# Designing a nanobody against a Novosphingobium response regulator receiver protein

Sequence of the target, a response regulator receiver protein from Novosphingobium: MERTTPTVLVIDDVAEIVEELLTLLSLREISATGAHSLDGAIGALENAPQIRVIACDVRLGKESGFDICDRIRTHPRLKARNFAYIFISGDPMRLNQASHLPKHSILTKPVEPRALIELLREKLDAMRTIG

Starting nanobody, numbered sequentially along its chain: QVQLQESGGGLVQAGGSLRLSCAASGSTFSRLFMGWYRQAPGKLRELVAAISSRGLTLYADSVKGRFTISRDNAKNTVYLQMNSLKAEDTAVYYCNAIKWVGRVASEYWGQGTQVTVSS

All structures and binding effects here were predicted from computer models, not measured.

## Step 1: T57V, Y59D and R103G

With T57V and Y59D in CDR2 and R103G in CDR3, predicted binding was stronger. The binder's Tyr59 had only grazed target Arg28, whereas Asp59 formed a backbone hydrogen bond with it. Val57, like the threonine before it, brushed target Pro113, and Gly103 came lightly against target Glu19, where the arginine had held no steady contact.

An acidic side chain plausibly suited the area around target Arg28 and Arg114, although no swap was tested alone. Despite some lost packing at binder Arg54 and Leu56, this design became the current lead.

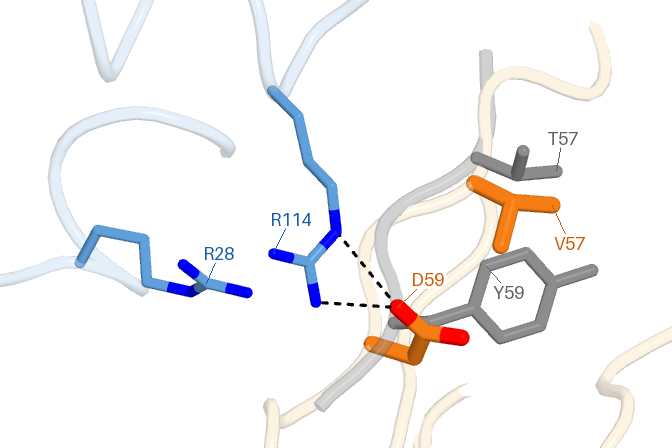
Y59D and T57V near target Arg28 and Arg114, with old side chains gray, new ones orange and target residues blue. In every panel, a dashed line is a polar contact in that particular model; the text follows the consensus of the predictions, so the two can differ.

## Step 2: R54T, L56Y and D59G

The CDR2 swaps R54T, L56Y and D59G made the modelled interaction weaker. Binder Arg54 had formed a salt bridge with target Glu20, which the short, neutral threonine hardly reached. Tyr56 kept the leucine's contact with target Pro113 but traded Glu20 for Leu24, and Gly59 lost the bond to target Arg28. The missing polar contacts probably mattered, and the lead stayed unchanged.

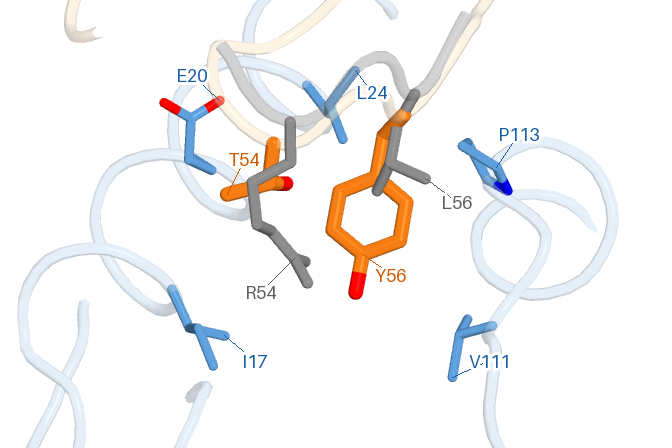
L56Y and R54T beside target Ile17, Glu20, Leu24, Val111 and Pro113.

## Step 3: S52Y and L58I

Computed binding dropped sharply with S52Y and L58I, both in CDR2. Binder Ser52 had hydrogen-bonded to target Glu20, while Leu58 had nestled among target Leu24, Leu27, Arg28 and Ile117. The variant could not be placed reliably, so its contacts were unknown. Tyrosine may have crowded the serine's site, or isoleucine's branching may have spoiled the fit.

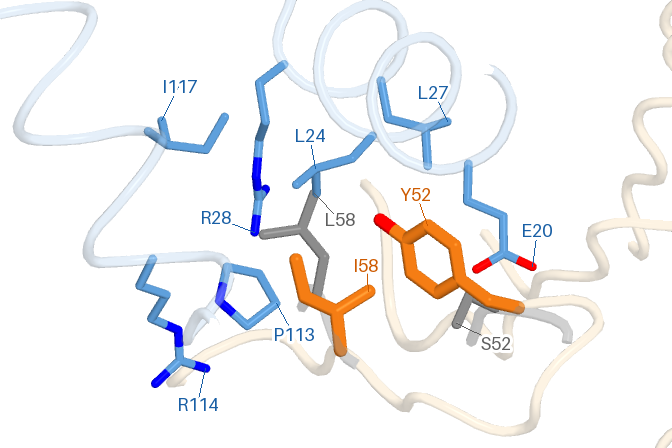
L58I and S52Y with target Glu20, Leu24, Leu27, Arg28 and Ile117.

## Step 4: F33M and D59E

The pair F33M and D59E ranked worse than the current lead. In CDR1, Phe33 had covered target Thr23, Leu24 and Leu27; methionine reached Glu20 but let go of Leu27. Binder Glu59 made its backbone hydrogen bond to target Arg114 instead of Arg28. In CDR3, Ile98 gained contact with target Thr23 while Trp100 lost target Leu22. Reduced coverage of the leucines may have contributed.

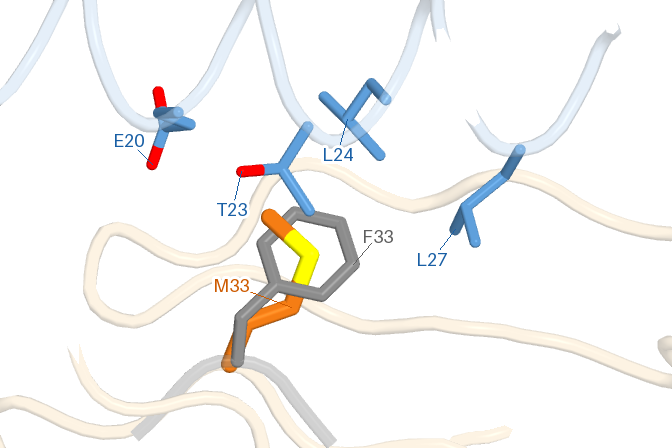
F33M against target Glu20, Thr23, Leu24 and Leu27.

## Step 5: S52F, I98P and W100T

Combining S52F with the CDR3 swaps I98P and W100T was predicted to be very harmful, and no dependable binding position emerged. Binder Trp100 had lain against target Glu19 and Leu22 and hydrogen-bonded to Thr23, a span that threonine could hardly cover. Phe52 lacked the serine's hydroxyl, and proline could have bent the loop where Ile98 had skimmed target Thr23.

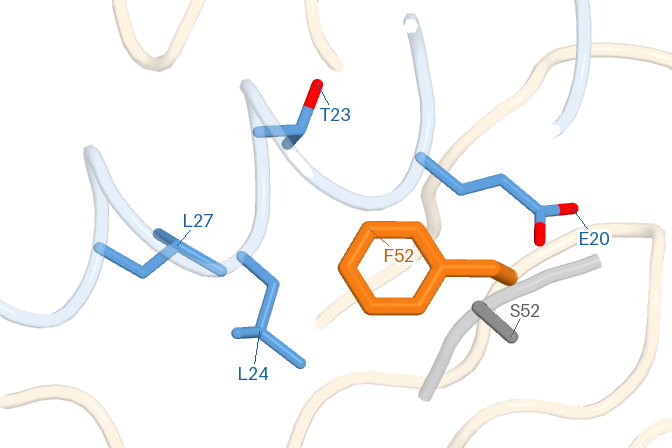
S52F near target Glu20, Thr23, Leu24 and Leu27.

## Step 6: F33P and S52G

Together, F33P and S52G were predicted to be roughly harmless. The nanobody sat differently, however: Pro33 met target Glu19 instead of the phenylalanine's Thr23, Leu24 and Leu27, and Gly52 lost the serine's bond to target Glu20. These contacts did not explain the even result, which said little about what the original arrangement could tolerate. The current lead was kept.

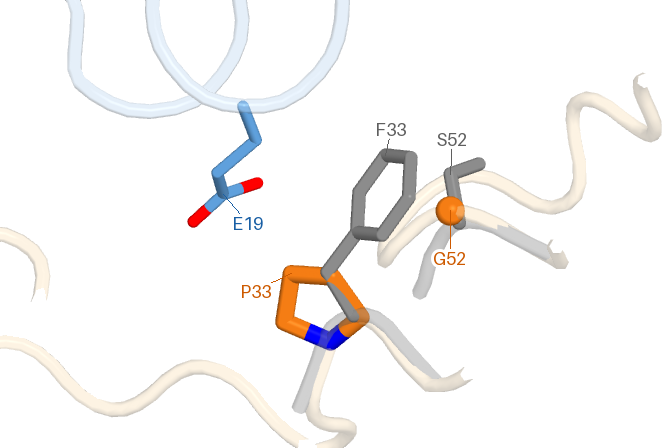
F33P and S52G near target Glu19, with the old binder laid onto the new pose.

## Step 7: R54H, L56F and V57M

Predicted binding was much weaker after the CDR2 swaps R54H, L56F and V57M. Binder His54 replaced the salt bridge to target Glu20 with hydrogen bonds and also touched Glu16 and Ile17. Phe56 spread over target Ile17, Glu20, Leu21 and Leu24, leaving Pro113, which Met57 still only brushed. Binder Ser53 gained bonds to target Glu20 as well.

Elsewhere, binder Leu58 lost target Leu27, and binder Trp100 lost target Leu22. The new contacts apparently could not make up for the lost charge pairing and hydrophobic packing.

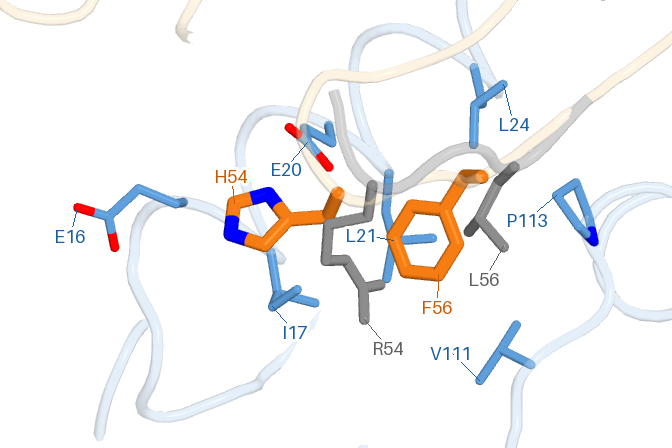
L56F and R54H among target Glu16, Ile17, Glu20, Leu21, Leu24 and Pro113.

## Step 8: F33A and L56R

F33A with L56R ranked far worse and yielded no trustworthy complex. Alanine removed the binder ring that had covered target Leu24 and Leu27. Arginine put a charge where binder Leu56 had rested against target Glu20 and Pro113, a partly hydrophobic spot that may have suited it poorly despite the nearby glutamate.

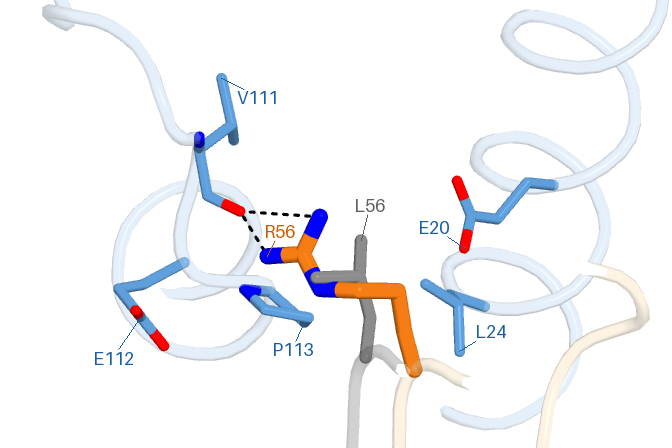
L56R beside target Glu20, Leu24, Val111, Glu112 and Pro113.

## Step 9: L56D and G103S

The modelled interaction became much weaker with L56D and G103S, leaving the nanobody's placement uncertain. Binder Asp56 removed a hydrophobic side chain and could have been repelled by target Glu20. Binder Gly103 had made only slight contact with target Glu19, so position 56 was the likelier cause.

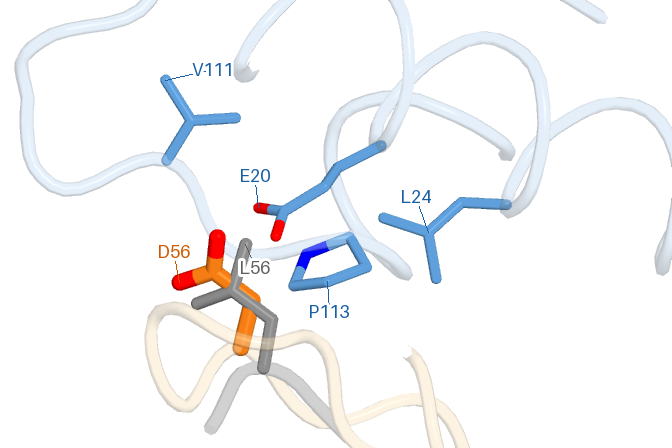
L56D beside target Glu20, Leu24, Val111 and Pro113.

## Step 10: A50E and D59N

A50E and D59N, both in CDR2, sent computed binding steeply down, with no credible docking. Binder Ala50 had sat just within reach of target Leu27, where a larger, charged glutamate might have been hard to bury. Asn59 removed the negative charge near target Arg28 and Arg114.

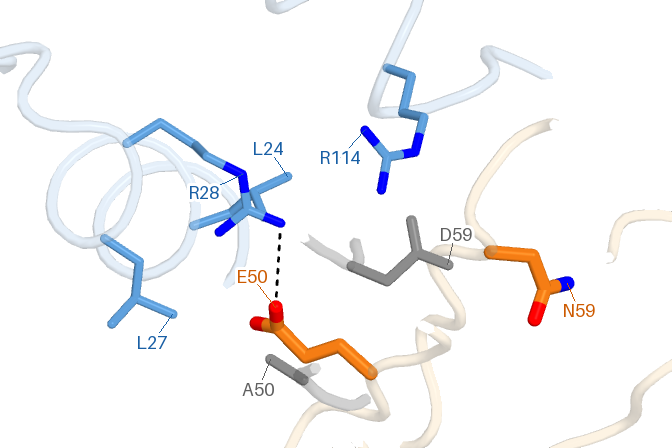
A50E and D59N with target Leu24, Leu27, Arg28 and Arg114.

## Step 11: F33I, L56R and G103F

For F33I, L56R and G103F, predicted binding was far weaker, and the model offered no reliable arrangement. Binder Ile33 offered a different shape to target Leu24 and Leu27, Arg56 again replaced the leucine beside target Pro113, and Phe103 added bulk near target Glu19. Their effects could not be separated.

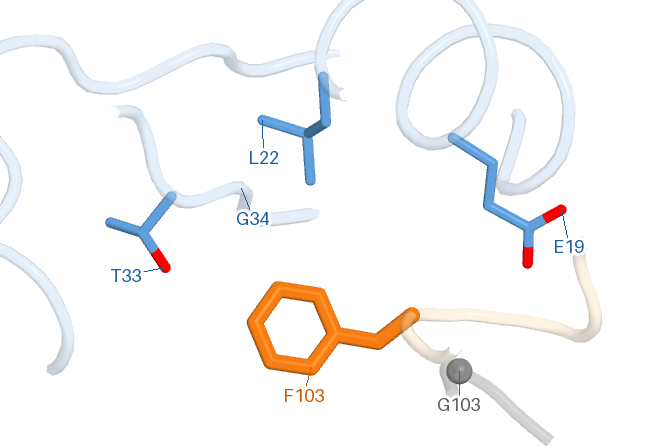
G103F near target Glu19, Leu22, Thr33 and Gly34, with the variant laid onto the earlier design's pose.

## Step 12: L58D, D59E and W100T

The set L58D, D59E and W100T was predicted to be strongly harmful. Binder Asp58 formed a salt bridge with target Arg28 and touched Leu24 and Pro113, but gave up the leucine's contacts with Leu27 and Ile117. Glu59 kept the backbone bond to target Arg28. Thr100 retained target Glu19 while losing Leu22 and the bond to Thr23, and the binder's framework Leu47 also lost target Leu27. The new salt bridge seemed a poor trade for so much hydrophobic contact.

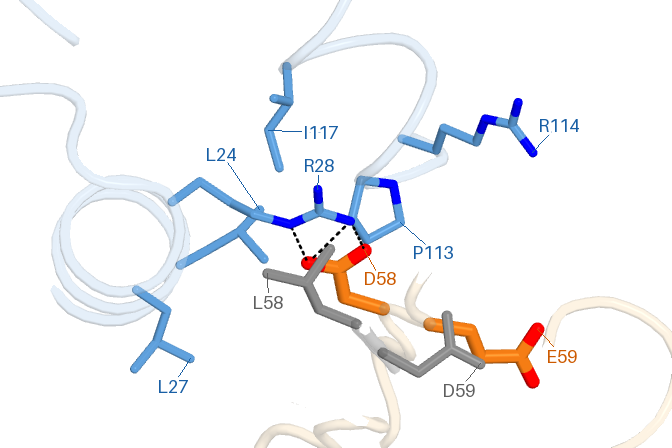
L58D and D59E among target Leu24, Leu27, Arg28, Pro113, Arg114 and Ile117.

## Step 13: S52T, L56M and I98T

Computed binding went down with S52T, L56M and I98T. Binder Thr52 touched target Glu20 and Leu24 without the serine's hydrogen bond, Met56 shifted from target Glu20 to Leu21, and Thr98 lost a faint contact with target Thr23. Binder Phe33 and Ser53 gained contacts with target Glu20, but Leu58 slipped off target Leu27 and Trp100 off target Leu22 and Thr23. Even modest swaps appeared to disturb distant contacts.

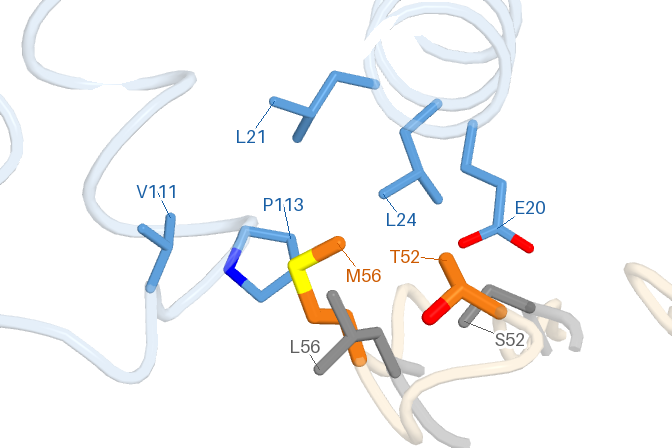
L56M and S52T with target Glu20, Leu21, Leu24, Val111 and Pro113.

## Step 14: S53A and E107D

The modelled interaction got stronger with S53A in CDR2 and E107D in CDR3. Neither old residue had held a steady contact in the lead; Ala53 only grazed target Glu20, and Asp107 still made no lasting contact. Binder Arg54 gained packing against target Glu20, and binder Ile98 against target Thr23, so the benefit may have come indirectly through the loops. Both swaps were carried into the new current lead.

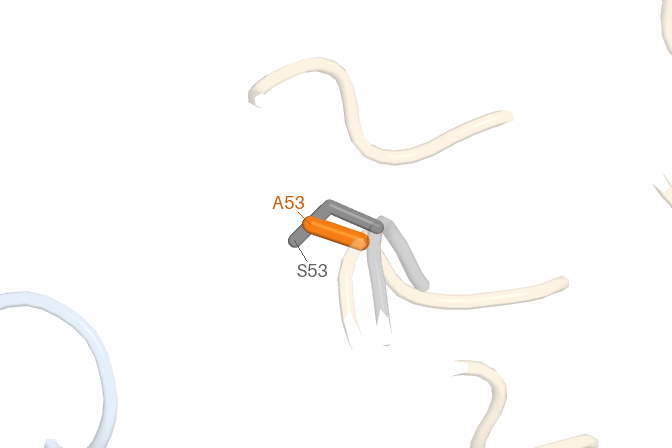
S53A, with no target residue close enough to be drawn.

## Step 15: F33G and D59Y

With F33G and D59Y the design ranked much worse, and it docked differently. In the current lead, binder Asp59 had made backbone hydrogen bonds with target Arg28 and Arg114 and a salt bridge with Arg114. The restored tyrosine merely brushed target Leu27, while Gly33 left the phenylalanine's leucine patch and just reached target Glu19. Either loss could have contributed.

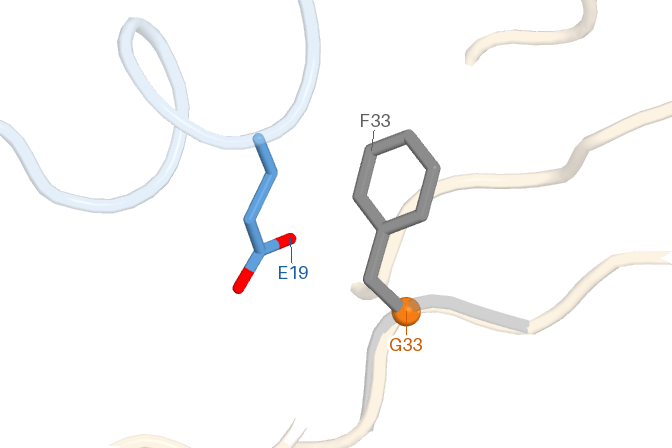
F33G near target Glu19, with the old binder laid onto the new pose.

## Step 16: L58G, D59H and I98V

Predicted binding was far weaker with L58G, D59H and I98V, and no convincing complex formed in the model. Binder Gly58 had no side chain to fill the space among target Leu24, Leu27 and Ile117. His59 removed the acidic partner of target Arg114, and Val98 shortened the side chain facing target Thr23.

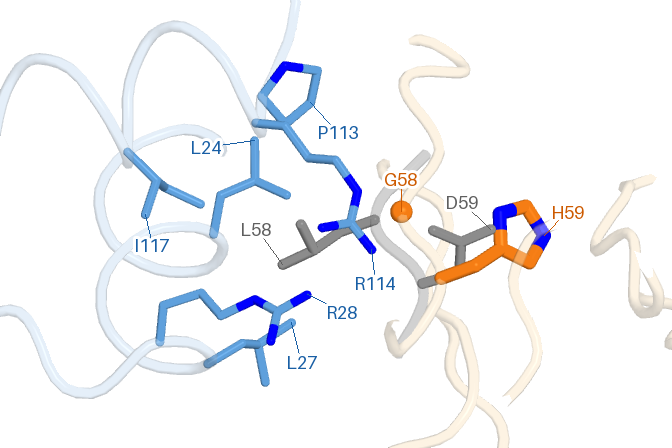
L58G and D59H near target Leu24, Leu27, Arg28, Arg114 and Ile117, with the variant laid onto the earlier design's pose.

## The final design and the target's preferences

The best design came from step 14 and carried S53A, T57V, Y59D, R103G and E107D. Its interface was modelled with confidence, and its predicted binding was far stronger than the starting nanobody's.

Final sequence: QVQLQESGGGLVQAGGSLRLSCAASGSTFSRLFMGWYRQAPGKLRELVAAISARGLVLDADSVKGRFTISRDNAKNTVYLQMNSLKAEDTAVYYCNAIKWVGGVASDYWGQGTQVTVSS

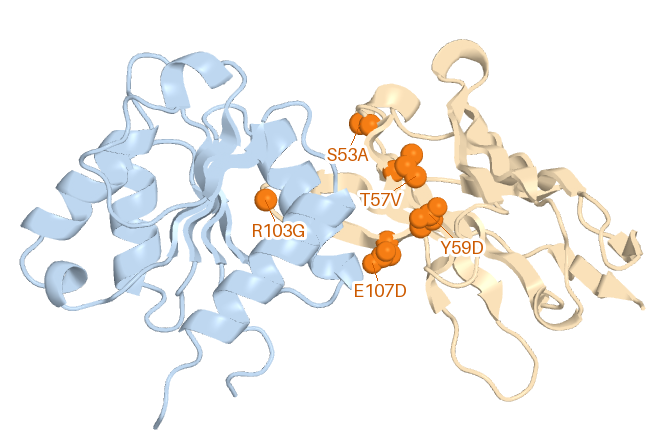
The final complex, with the target pale blue, the binder pale orange and side chains that differ from the start as orange spheres.

Because swaps always came in groups, the preferences at single positions remained inferences. The predictions favored a hydrophobic center, with binder Phe33, Leu47, Leu56 and Leu58 covering the patch around target Leu24, Leu27, Pro113 and Ile117. Beside it, binder Ile98 and the large ring of Trp100 covered target Glu19, Leu22 and Thr23.

At the edges, they favored complementary polar groups: a small hydrogen-bonding serine at binder position 52 and arginine at 54 for target Glu20, and aspartates at 59 and 61 by target Arg28 and Arg114. They disfavored designs with aromatic bulk at binder positions 52 or 56, charges at 50, 56 or 58, or a small residue at 100. Replacing binder Phe33 was tolerated only once, in a different pose, and new polar contacts were a poor exchange whenever the target's leucines were uncovered.